Researcher: The target is an SHSP domain-containing protein from Bacillaceae.

Target sequence: MVQPHFRSNVKDVLGKDFSELLYEIAPFVEPRIDIFQSDHYFMISVEIAGARHDDISVKRQQNTLLIEGTIPNRHIEENIKVINSERFYGPFKRSVSVPKTCALERLDAVLQRGVLWITIPFHSNADDNEIKIFEENSHDIN

Starting binder sequence: SLTAEDMQELMDKMAEFEDYKAQVKENKAKVKYGGGKEAEEAKAAIQQIQRDLHVLNSEIEYILN

A model of the two together, with the target as the first chain:
Amino acid sequence: MVQPHFRSNVKDVLGKDFSELLYEIAPFVEPRIDIFQSDHYFMISVEIAGARHDDISVKRQQNTLLIEGTIPNRHIEENIKVINSERFYGPFKRSVSVPKTCALERLDAVLQRGVLWITIPFHSNADDNEIKIFEENSHDIN
Amino acid sequence: SLTAEDMQELMDKMAEFEDYKAQVKENKAKVKYGGGKEAEEAKAAIQQIQRDLHVLNSEIEYILN
């Protein structure tokens, strides 16, 4: 026997309204980052404890990385009332400017122990460090 | 079903939620159009509202469960 009741219907409507507001404010909720630079790499570390790789998106647009996603709240159970909340969770966005010398197409991103590590090598001074040599092949062998 | 006290508490918390929505709208405008310090304070206020919304949501869930 399954009948919808007032509690369930109110939960669905209010849950949607909360989600919409949380997504509206996500651009203002910024995870903490550190930025490092060596002779060969530009590196960003992003503090996103609680997120899995499926929760995170890294998008590139010219010289900007957009790091966004949602850190799930896995502590909510039916009988739990939150008394204090200082940990960051919910939807987030962070934009990071990177130097034009970064080879964004060679970006590497690894999530480890709640920290997202983004490593971007620099372009070489020469546009082409290797000259490609091609051979002509025959169609009718085989 | 919900008691009369539960219904009143729920209505009060739904009003708190509407107030947070209004505060977000105000502070977003201050971030966009305000001066440096005003914009920074407004951004911090939005971040605090995010934390307060998680508490409010849990309080409402507790009433409804």
């Amino acid at each position: 026997m399954v009948q919808p009741h007032f509690r369930s219907n109110v939960k669905d409507v209010l849950g949607k309204d909360f989600s919409e507001l949380l997504y509206e404010i996500a651009p203002f909720v910024e995870p903490r980052i550190d930025i490092f630079q060596s002779d060969h790499y530009f590196m960003i570390s992003v503090e996103i404890a609680g997120a899995r790789h499926d929760d995170i998106s890294v998008k590139r647009q010219q010289n900007t990385l957009l790091i966004e996603g949602t850190i799930p709240n896995r502590h909510i159970e039916e009988n739990i009332k939150v008394i204090n909340s200082e940990r960051f969770y919910g939807p987030f966005k962070r934009s990071v400017s990177v130097p034009k010398t970064c080879a964004l197409e060679r970006l590497d991103a690894v999530l480890q122990r709640g920290v997202l590590w983004i490593t971007i090598p620099f372009h070489s001074n020469a546009d082409d460090n290797e000259i490609k040599i091609f051979e002509e092949n025959s169609h009718d062998i085989n | 079903s919900l008691t009369a006290e539960d219904m009143q508490e729920l209505m009060d918390k739904m009003a708190e939620f509407e107030d947070y929505k209004a505060q977000v709208k105000e502070n977003k405008a201050k971030v966009k159009y305000g001066g440096g310090k005003e914009a920074e304070e407004a951004k911090a206020a939005i971040q605090q509202i995010q934390r307060d919304l998680h508490v409010l949501n849990s309080e409402i869930e507790y009433i409804l469960n």

Modeller: All structures and outcomes here are computed, not measured, so real binding may differ.

Researcher: What do the binder edits Q47R, N57R, S58H and I60M do in the first round?

Modeller: They are predicted to be beneficial, giving the best design so far. Arg47 trades a hydrogen bond to the backbone of target Phe28 for a salt bridge with target Glu30, while binder Lys43 loses its own bridge there. Arg57 adds a hydrogen bond to target Leu14's backbone, and Met60 still covers target Leu14 and Phe18. His58 gives up target Val82. No single edit can be credited.

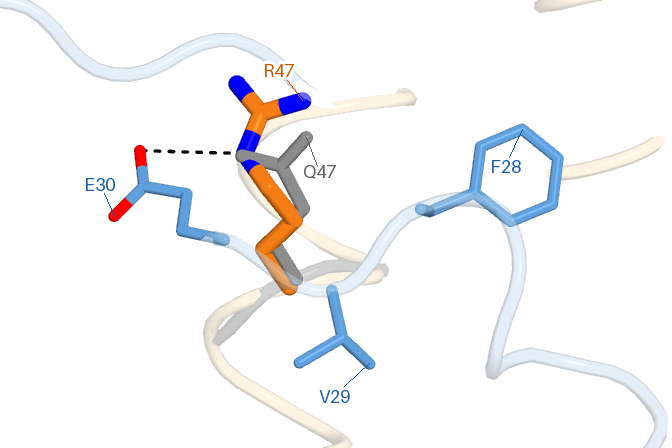
Q47R beside target Phe28, Val29 and Glu30, with the old side chain gray, the new one orange and target residues blue. Throughout, dashed lines are the polar contacts of just the one model drawn; some don't hold up in repeat predictions, and the text doesn't count them.

Researcher: Building on that, what about L2G, L53E and R57M?

Modeller: Predicted affinity decreases sharply. Gly2 loses target Phe6, and Met57 cannot maintain the hydrogen bond to target Leu14. Glu53 puts a charge among target Phe18, Leu21 and Leu22, where shedding water is probably costly.

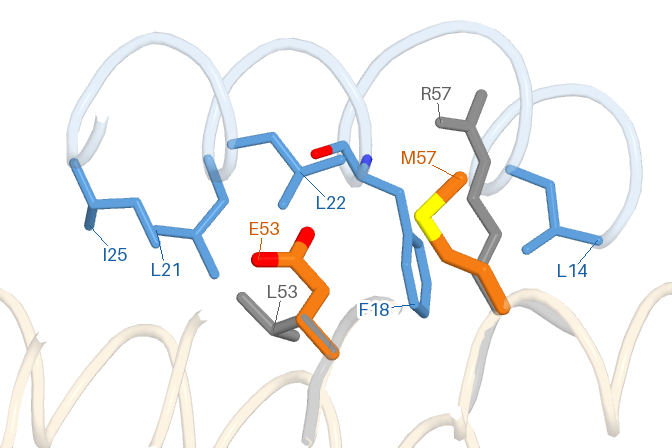
R57M and L53E with target Leu14, Phe18, Leu21 and Leu22.

Researcher: And E61Y alone?

Modeller: Predicted affinity increases, and this becomes the best design so far. Glu61, in the binder's second helix, meets only target Leu14. Tyrosine also reaches target loop residues Ile76 and Glu77, hydrogen bonding to the latter, so it seems to bridge helix and loop. Binder Arg57 also gains target Gly15, Ser19 and Ile76.

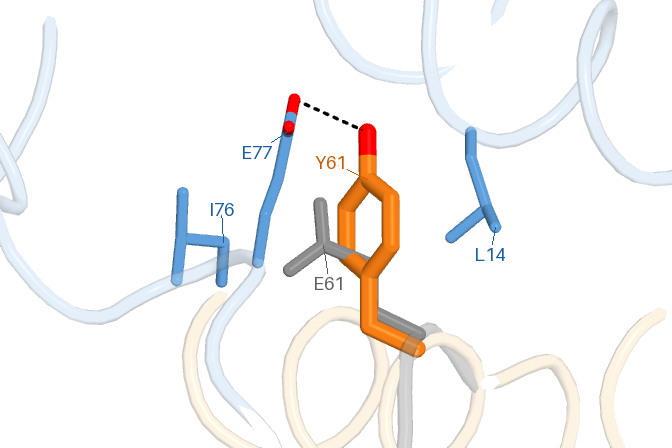
E61Y with target Leu14, Ile76 and Glu77.

Researcher: How do M60L, Y61W and L64W fare?

Modeller: They are computed to be unfavorable. Leu60 keeps methionine's partners, but Trp61 loses the target loop and only grazes target Leu14. Trp64 loses a backbone hydrogen bond to target Arg7. The binder shifts, perhaps to accommodate the larger rings.

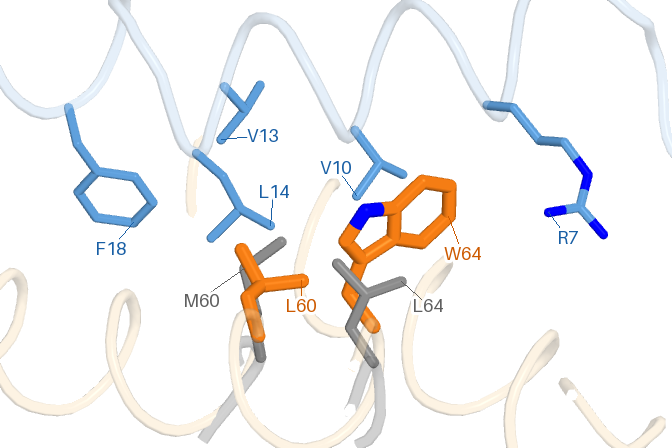
L64W and M60L near target Arg7, Val10, Leu14 and Phe18.

Researcher: What about F17L, K28M and N65Y?

Modeller: Predicted binding is reduced. In the binder's first helix, Phe17 spans target Val13, Asp17, Phe18 and Leu21, whereas the smaller leucine reaches only Phe18. Uncharged Met28 forfeits the salt bridge to target Glu24, and Tyr65 exchanges a hydrogen bond to target Glu77 for contact with target Lys11.

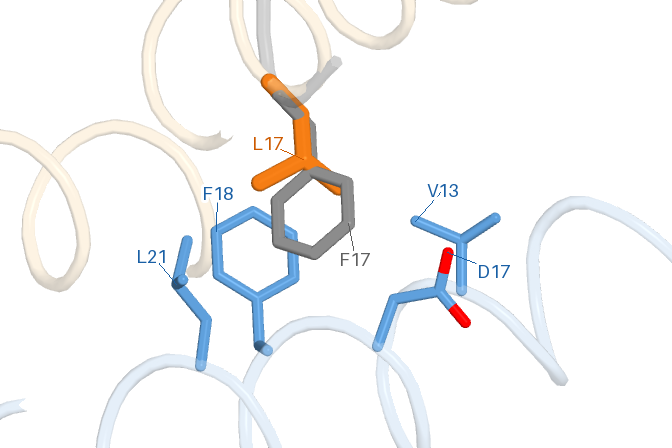
F17L with target Val13, Asp17, Phe18 and Leu21.

Researcher: And V31M, Q50M and R57N?

Modeller: These are predicted to be strongly deleterious. Met31 still meets target Phe28, but Met50 loses target Phe88 and the hydrogen bond to target Tyr89's backbone. The shorter Asn57 keeps its bond to target Leu14 while losing target Gly15, Ser19 and Ile76. A looser hold on the target's loops may be responsible.

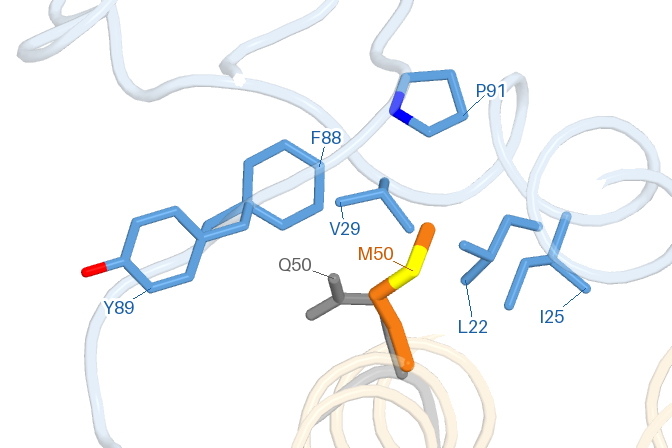
Q50M among target Ile25, Val29, Phe88 and Tyr89.

Researcher: What happens with R51A, H54S and Y61F?

Modeller: Predicted binding is greatly reduced. Binder Arg51 has little contact to lose, but Ser54 lacks histidine's hydrogen bonds to target Asn73 and Ser85. Phe61 retains only target Leu14, suggesting that tyrosine's hydroxyl helps engage the loop, though this round doesn't isolate it.

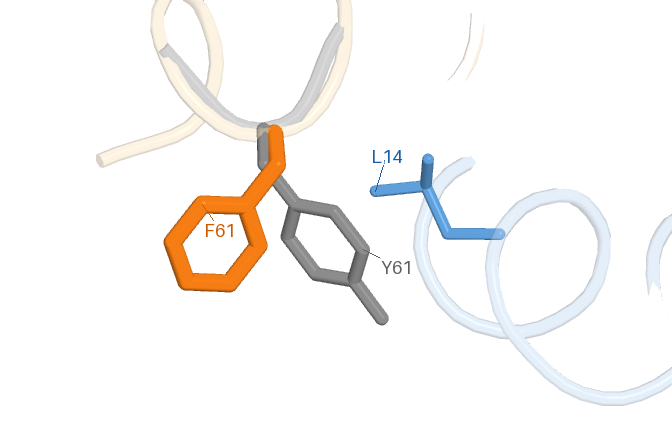
Y61F beside target Leu14.

Researcher: How about M14K, I46G and L64Q?

Modeller: They are predicted to destabilize the complex substantially. Lys14 loses target Phe6 and Val10, Gly46 only brushes target Ile25 and Phe28, and Gln64 loses target Arg7 and Lys11. Each removes a hydrophobic side chain, probably leaving the target's greasy helical surface poorly covered.

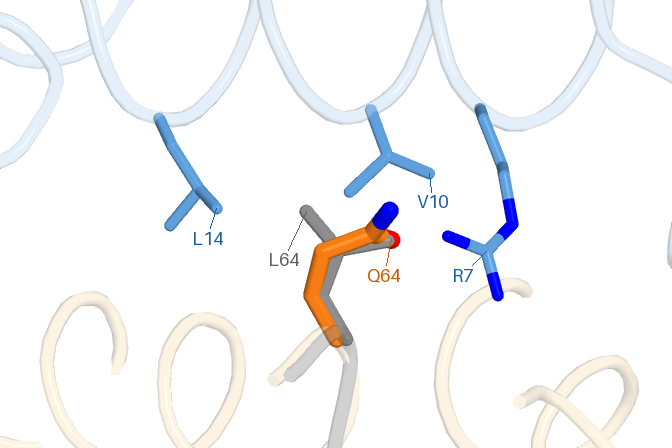
L64Q with target Arg7, Val10 and Leu14.

Researcher: And R47G, Q50E and L56T?

Modeller: The combination is computed to be highly unfavorable. The binder cannot be placed reliably, so its contacts offer no explanation. Before editing, Arg47 meets target Val29, Gln50 bonds to target Tyr89's backbone, and Leu56 covers target Phe18. Glycine may also weaken the binder's helix.

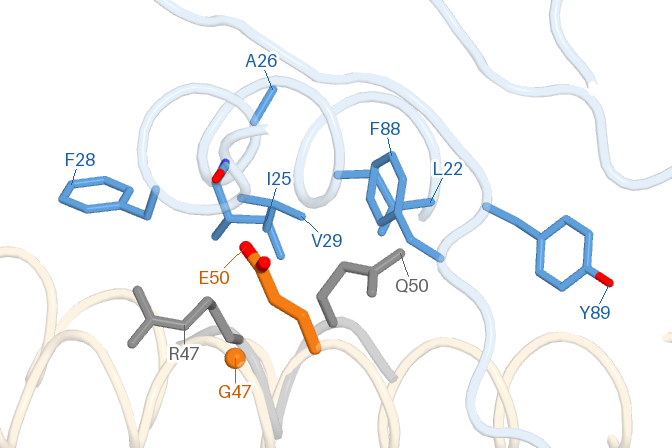
Q50E and R47G laid onto the earlier pose, near target Ile25, Val29 and Tyr89.

Researcher: What do I46A, R47Y and L64F do?

Modeller: Predicted affinity decreases. Ala46 no longer reaches target Phe28, and Tyr47 loses target Val29. Phe64 adds target Leu14 but lacks the backbone hydrogen bond to target Arg7, so its extra surface apparently doesn't offset the losses.

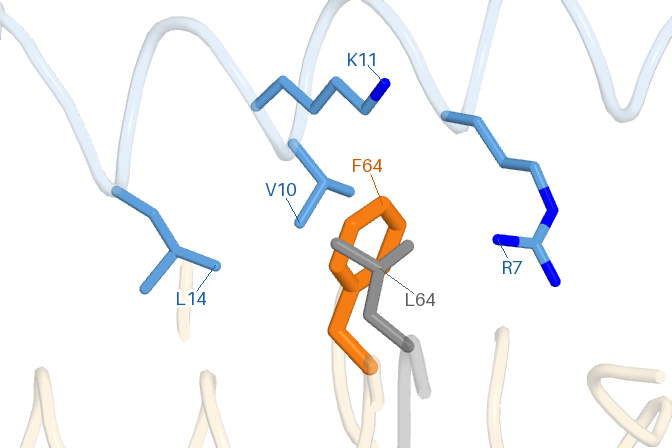
L64F with target Arg7, Val10, Lys11 and Leu14.

Researcher: And L2R, F17Y and M60Q?

Modeller: This set is predicted to be deleterious. Tyr17 gains a hydrogen bond to target Asp17's backbone but loses target Val13. Arg2 leaves target Phe6, as do binder Leu10 and Met11, and Gln60 leaves target Phe18. Those target rings probably prefer nonpolar neighbors.

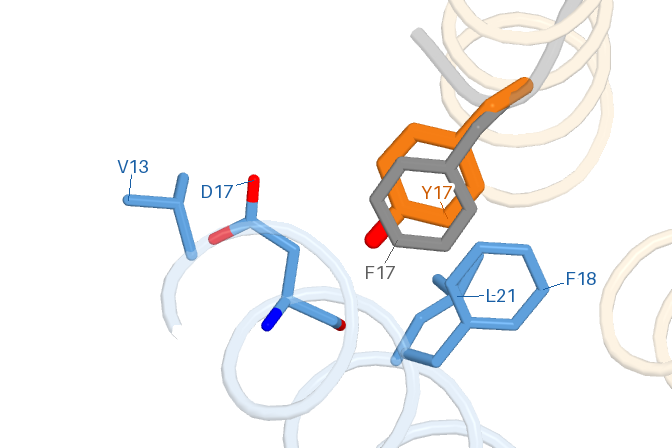
F17Y among target Val13, Asp17, Phe18 and Leu21.

Researcher: What about L53Y, L56Y, Y62W and L64H?

Modeller: Predicted affinity decreases steeply, and no trustworthy arrangement emerges. Binder Leu53 and Leu56 both rest against target Phe18 beforehand, so tyrosines might crowd it. That is conjecture, and the other edits could equally disturb contacts with target Ile80 or Val10.

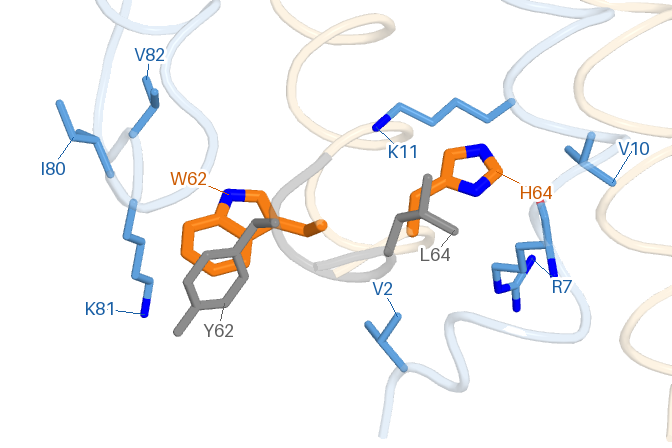
L64H and Y62W with target Arg7, Val10, Ile80 and Lys81.

Researcher: How do M14E, I46F, Y62F and N65S compare?

Modeller: They are computed to be very unfavorable. Glu14 loses methionine's hold on target Phe6, Val10 and Val13, and binder Leu10 and Met11 also leave that patch. Phe46 keeps isoleucine's partners, while Phe62 and Ser65 rearrange their loop contacts. As with lysine earlier, charge seems ill suited to binder position 14.

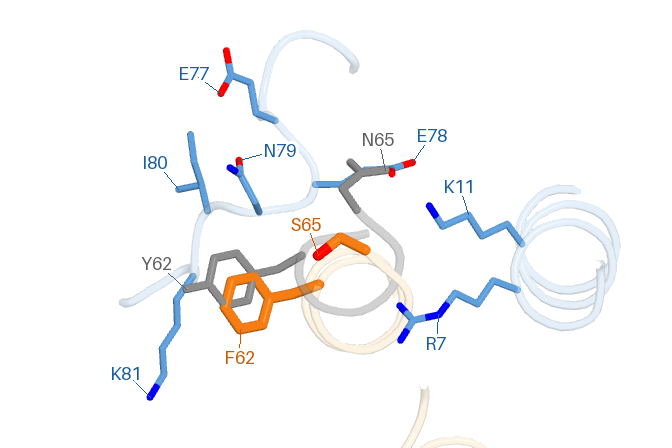
Y62F and N65S near target Arg7, Glu78, Asn79 and Lys81.

Researcher: And Q50D, H54Y and R57V?

Modeller: Predicted binding is severely reduced, with a placement too uncertain to interpret. All the replaced residues form hydrogen bonds: Gln50 to target Tyr89, His54 to target Asn73 and Ser85, and Arg57 around target Leu14. Aspartate and valine side chains cannot donate such bonds, which may matter.

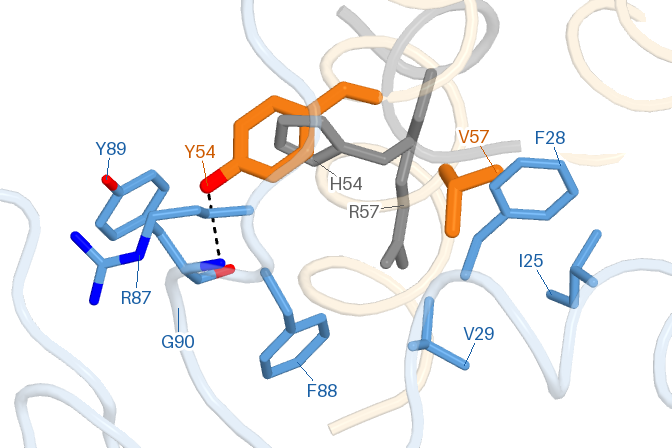
R57V and H54Y with target Ile25, Phe28, Phe88 and Tyr89.

Researcher: What follows from M14I, F17L, L53M and L56E?

Modeller: They are predicted to destabilize the complex greatly. The new contacts cannot be read reliably. The original side chains cover the target's hydrophobic face from Phe6 to Leu22, so reshaping them while adding charge near target Phe18 plausibly spoils the fit.

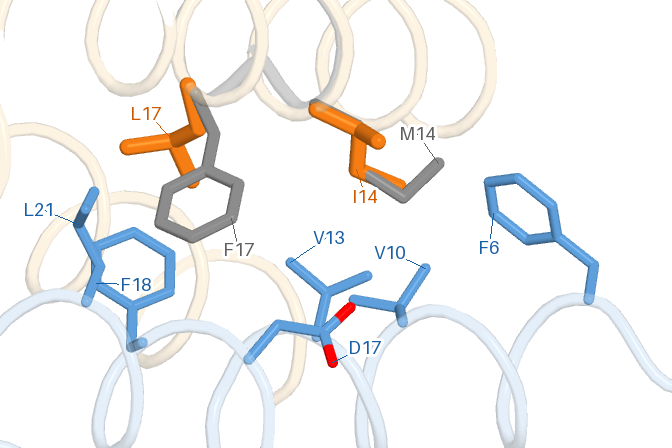
F17L and M14I laid onto the earlier pose, beside target Phe6, Val13 and Phe18.

Researcher: And R47H, L56E and Y62E?

Modeller: These are predicted to be markedly deleterious. His47 preserves contact with target Val29, but Glu56 sets a carboxylate against target Phe18, probably a poor substitute for leucine. Glu62 loses target Asn79 and Ile80, and binder Arg57 and His58 also lose loop contacts.

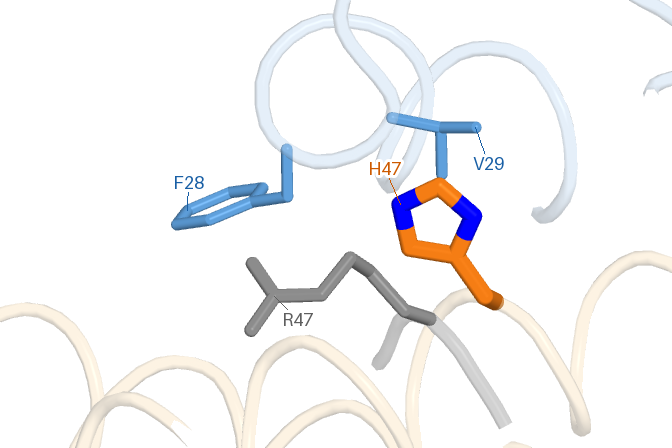
R47H beside target Phe28 and Val29.

Researcher: What about H54N, R57Q and I63T?

Modeller: Predicted binding is improved, making this the best design so far. Asn54 hydrogen bonds to target Tyr89's backbone, replacing histidine's bonds to target Asn73 and Ser85. Gln57 keeps the bond to target Leu14 and contact with target Phe18 and Ile76, but loses target Gly15 and Ser19. Binder position 63 has no stable contact either way. The contacts don't clearly explain the gain.

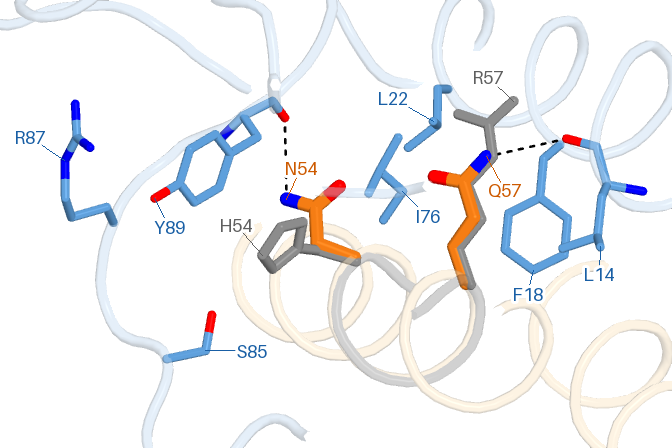
R57Q and H54N with target Leu14, Phe18, Ile76 and Tyr89.

Researcher: From there, what do L10I, M11R, F17N and K28E do?

Modeller: Predicted affinity decreases considerably. Ile10 and Arg11 lose target Phe6, and Asn17 retains only target Phe18. Glu28 replaces the salt bridge to target Glu24 with a nearby like charge, probably adding repulsion to the lost hydrophobic contact.

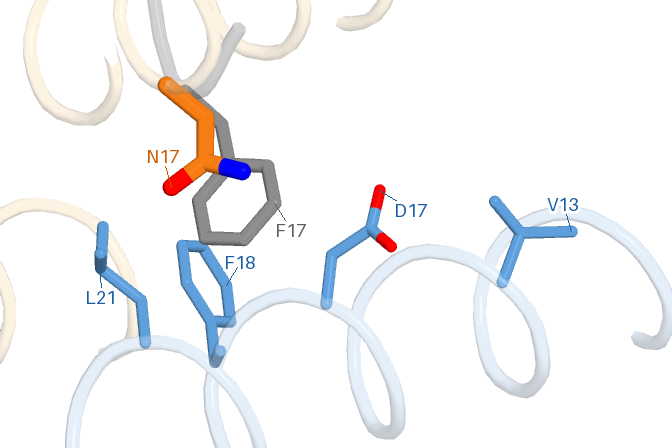
F17N with target Val13, Asp17, Phe18 and Leu21.

Researcher: And L10N, Q50N, Q57N and Y61P?

Modeller: They are computed to be strongly unfavorable. Asn10 and Pro61 disengage, and the binder shifts. Asn50 still bonds to target Tyr89 but loses target Ile25 and Phe88, while Asn57 keeps only target Phe18. The shorter amides may lack reach, and proline probably distorts the helix.

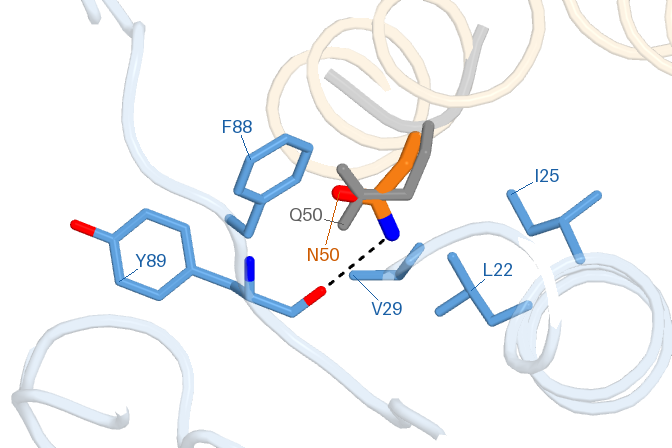
Q50N among target Ile25, Val29, Phe88 and Tyr89.

Researcher: Which design is best overall?

Modeller: The one carrying Q47R, H54N, N57Q, S58H, I60M, E61Y and I63T relative to the start. Its predicted binding is greatly improved, and its interface is modelled with confidence.

Final sequence: SLTAEDMQELMDKMAEFEDYKAQVKENKAKVKYGGGKEAEEAKAAIRQIQRDLNVLQHEMYYTLN

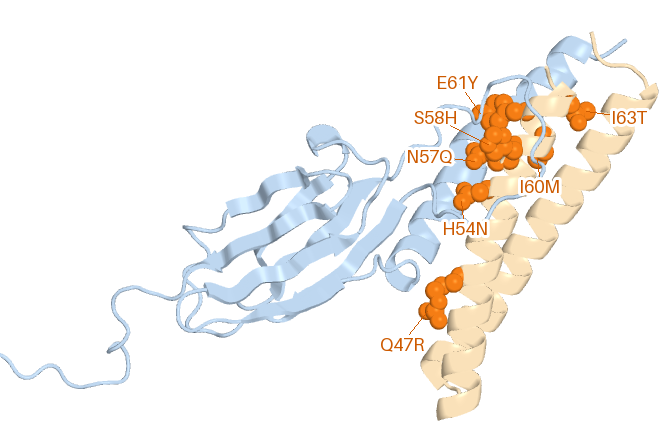
The final complex, with the target pale blue, the binder pale orange and side chains that differ from the start as orange spheres.

Researcher: What does this target want from a binder?

Modeller: The predictions favor hydrophobic cover along the target's helical face. Binder Leu2, Leu10, Met11 and Met14 surround target Phe6, and binder Leu64 covers target Val10. Binder Phe17, Leu53, Leu56 and Met60 enclose target Phe18, while binder Ile46 meets target Ile25 and Phe28.

Alongside that face, they favor polar side chains that reach the target's backbone: binder Gln50 and Asn54 to target Tyr89, and binder Gln57 to target Leu14. Binder Lys28 complements target Glu24. Binder Tyr61 and Tyr62 extend the interface onto the target loop from Ile76 to Lys81. Only E61Y is tested alone, so the other preferences are inferred from grouped edits.

The predictions disfavor charged or polar replacements at the hydrophobic positions, smaller side chains at binder positions 17 and 46, an acid facing target Glu24, and glycine or proline within the second helix. Extra aromatic bulk is no general remedy: the favored addition is a tyrosine that touches both the target's helix and its loop.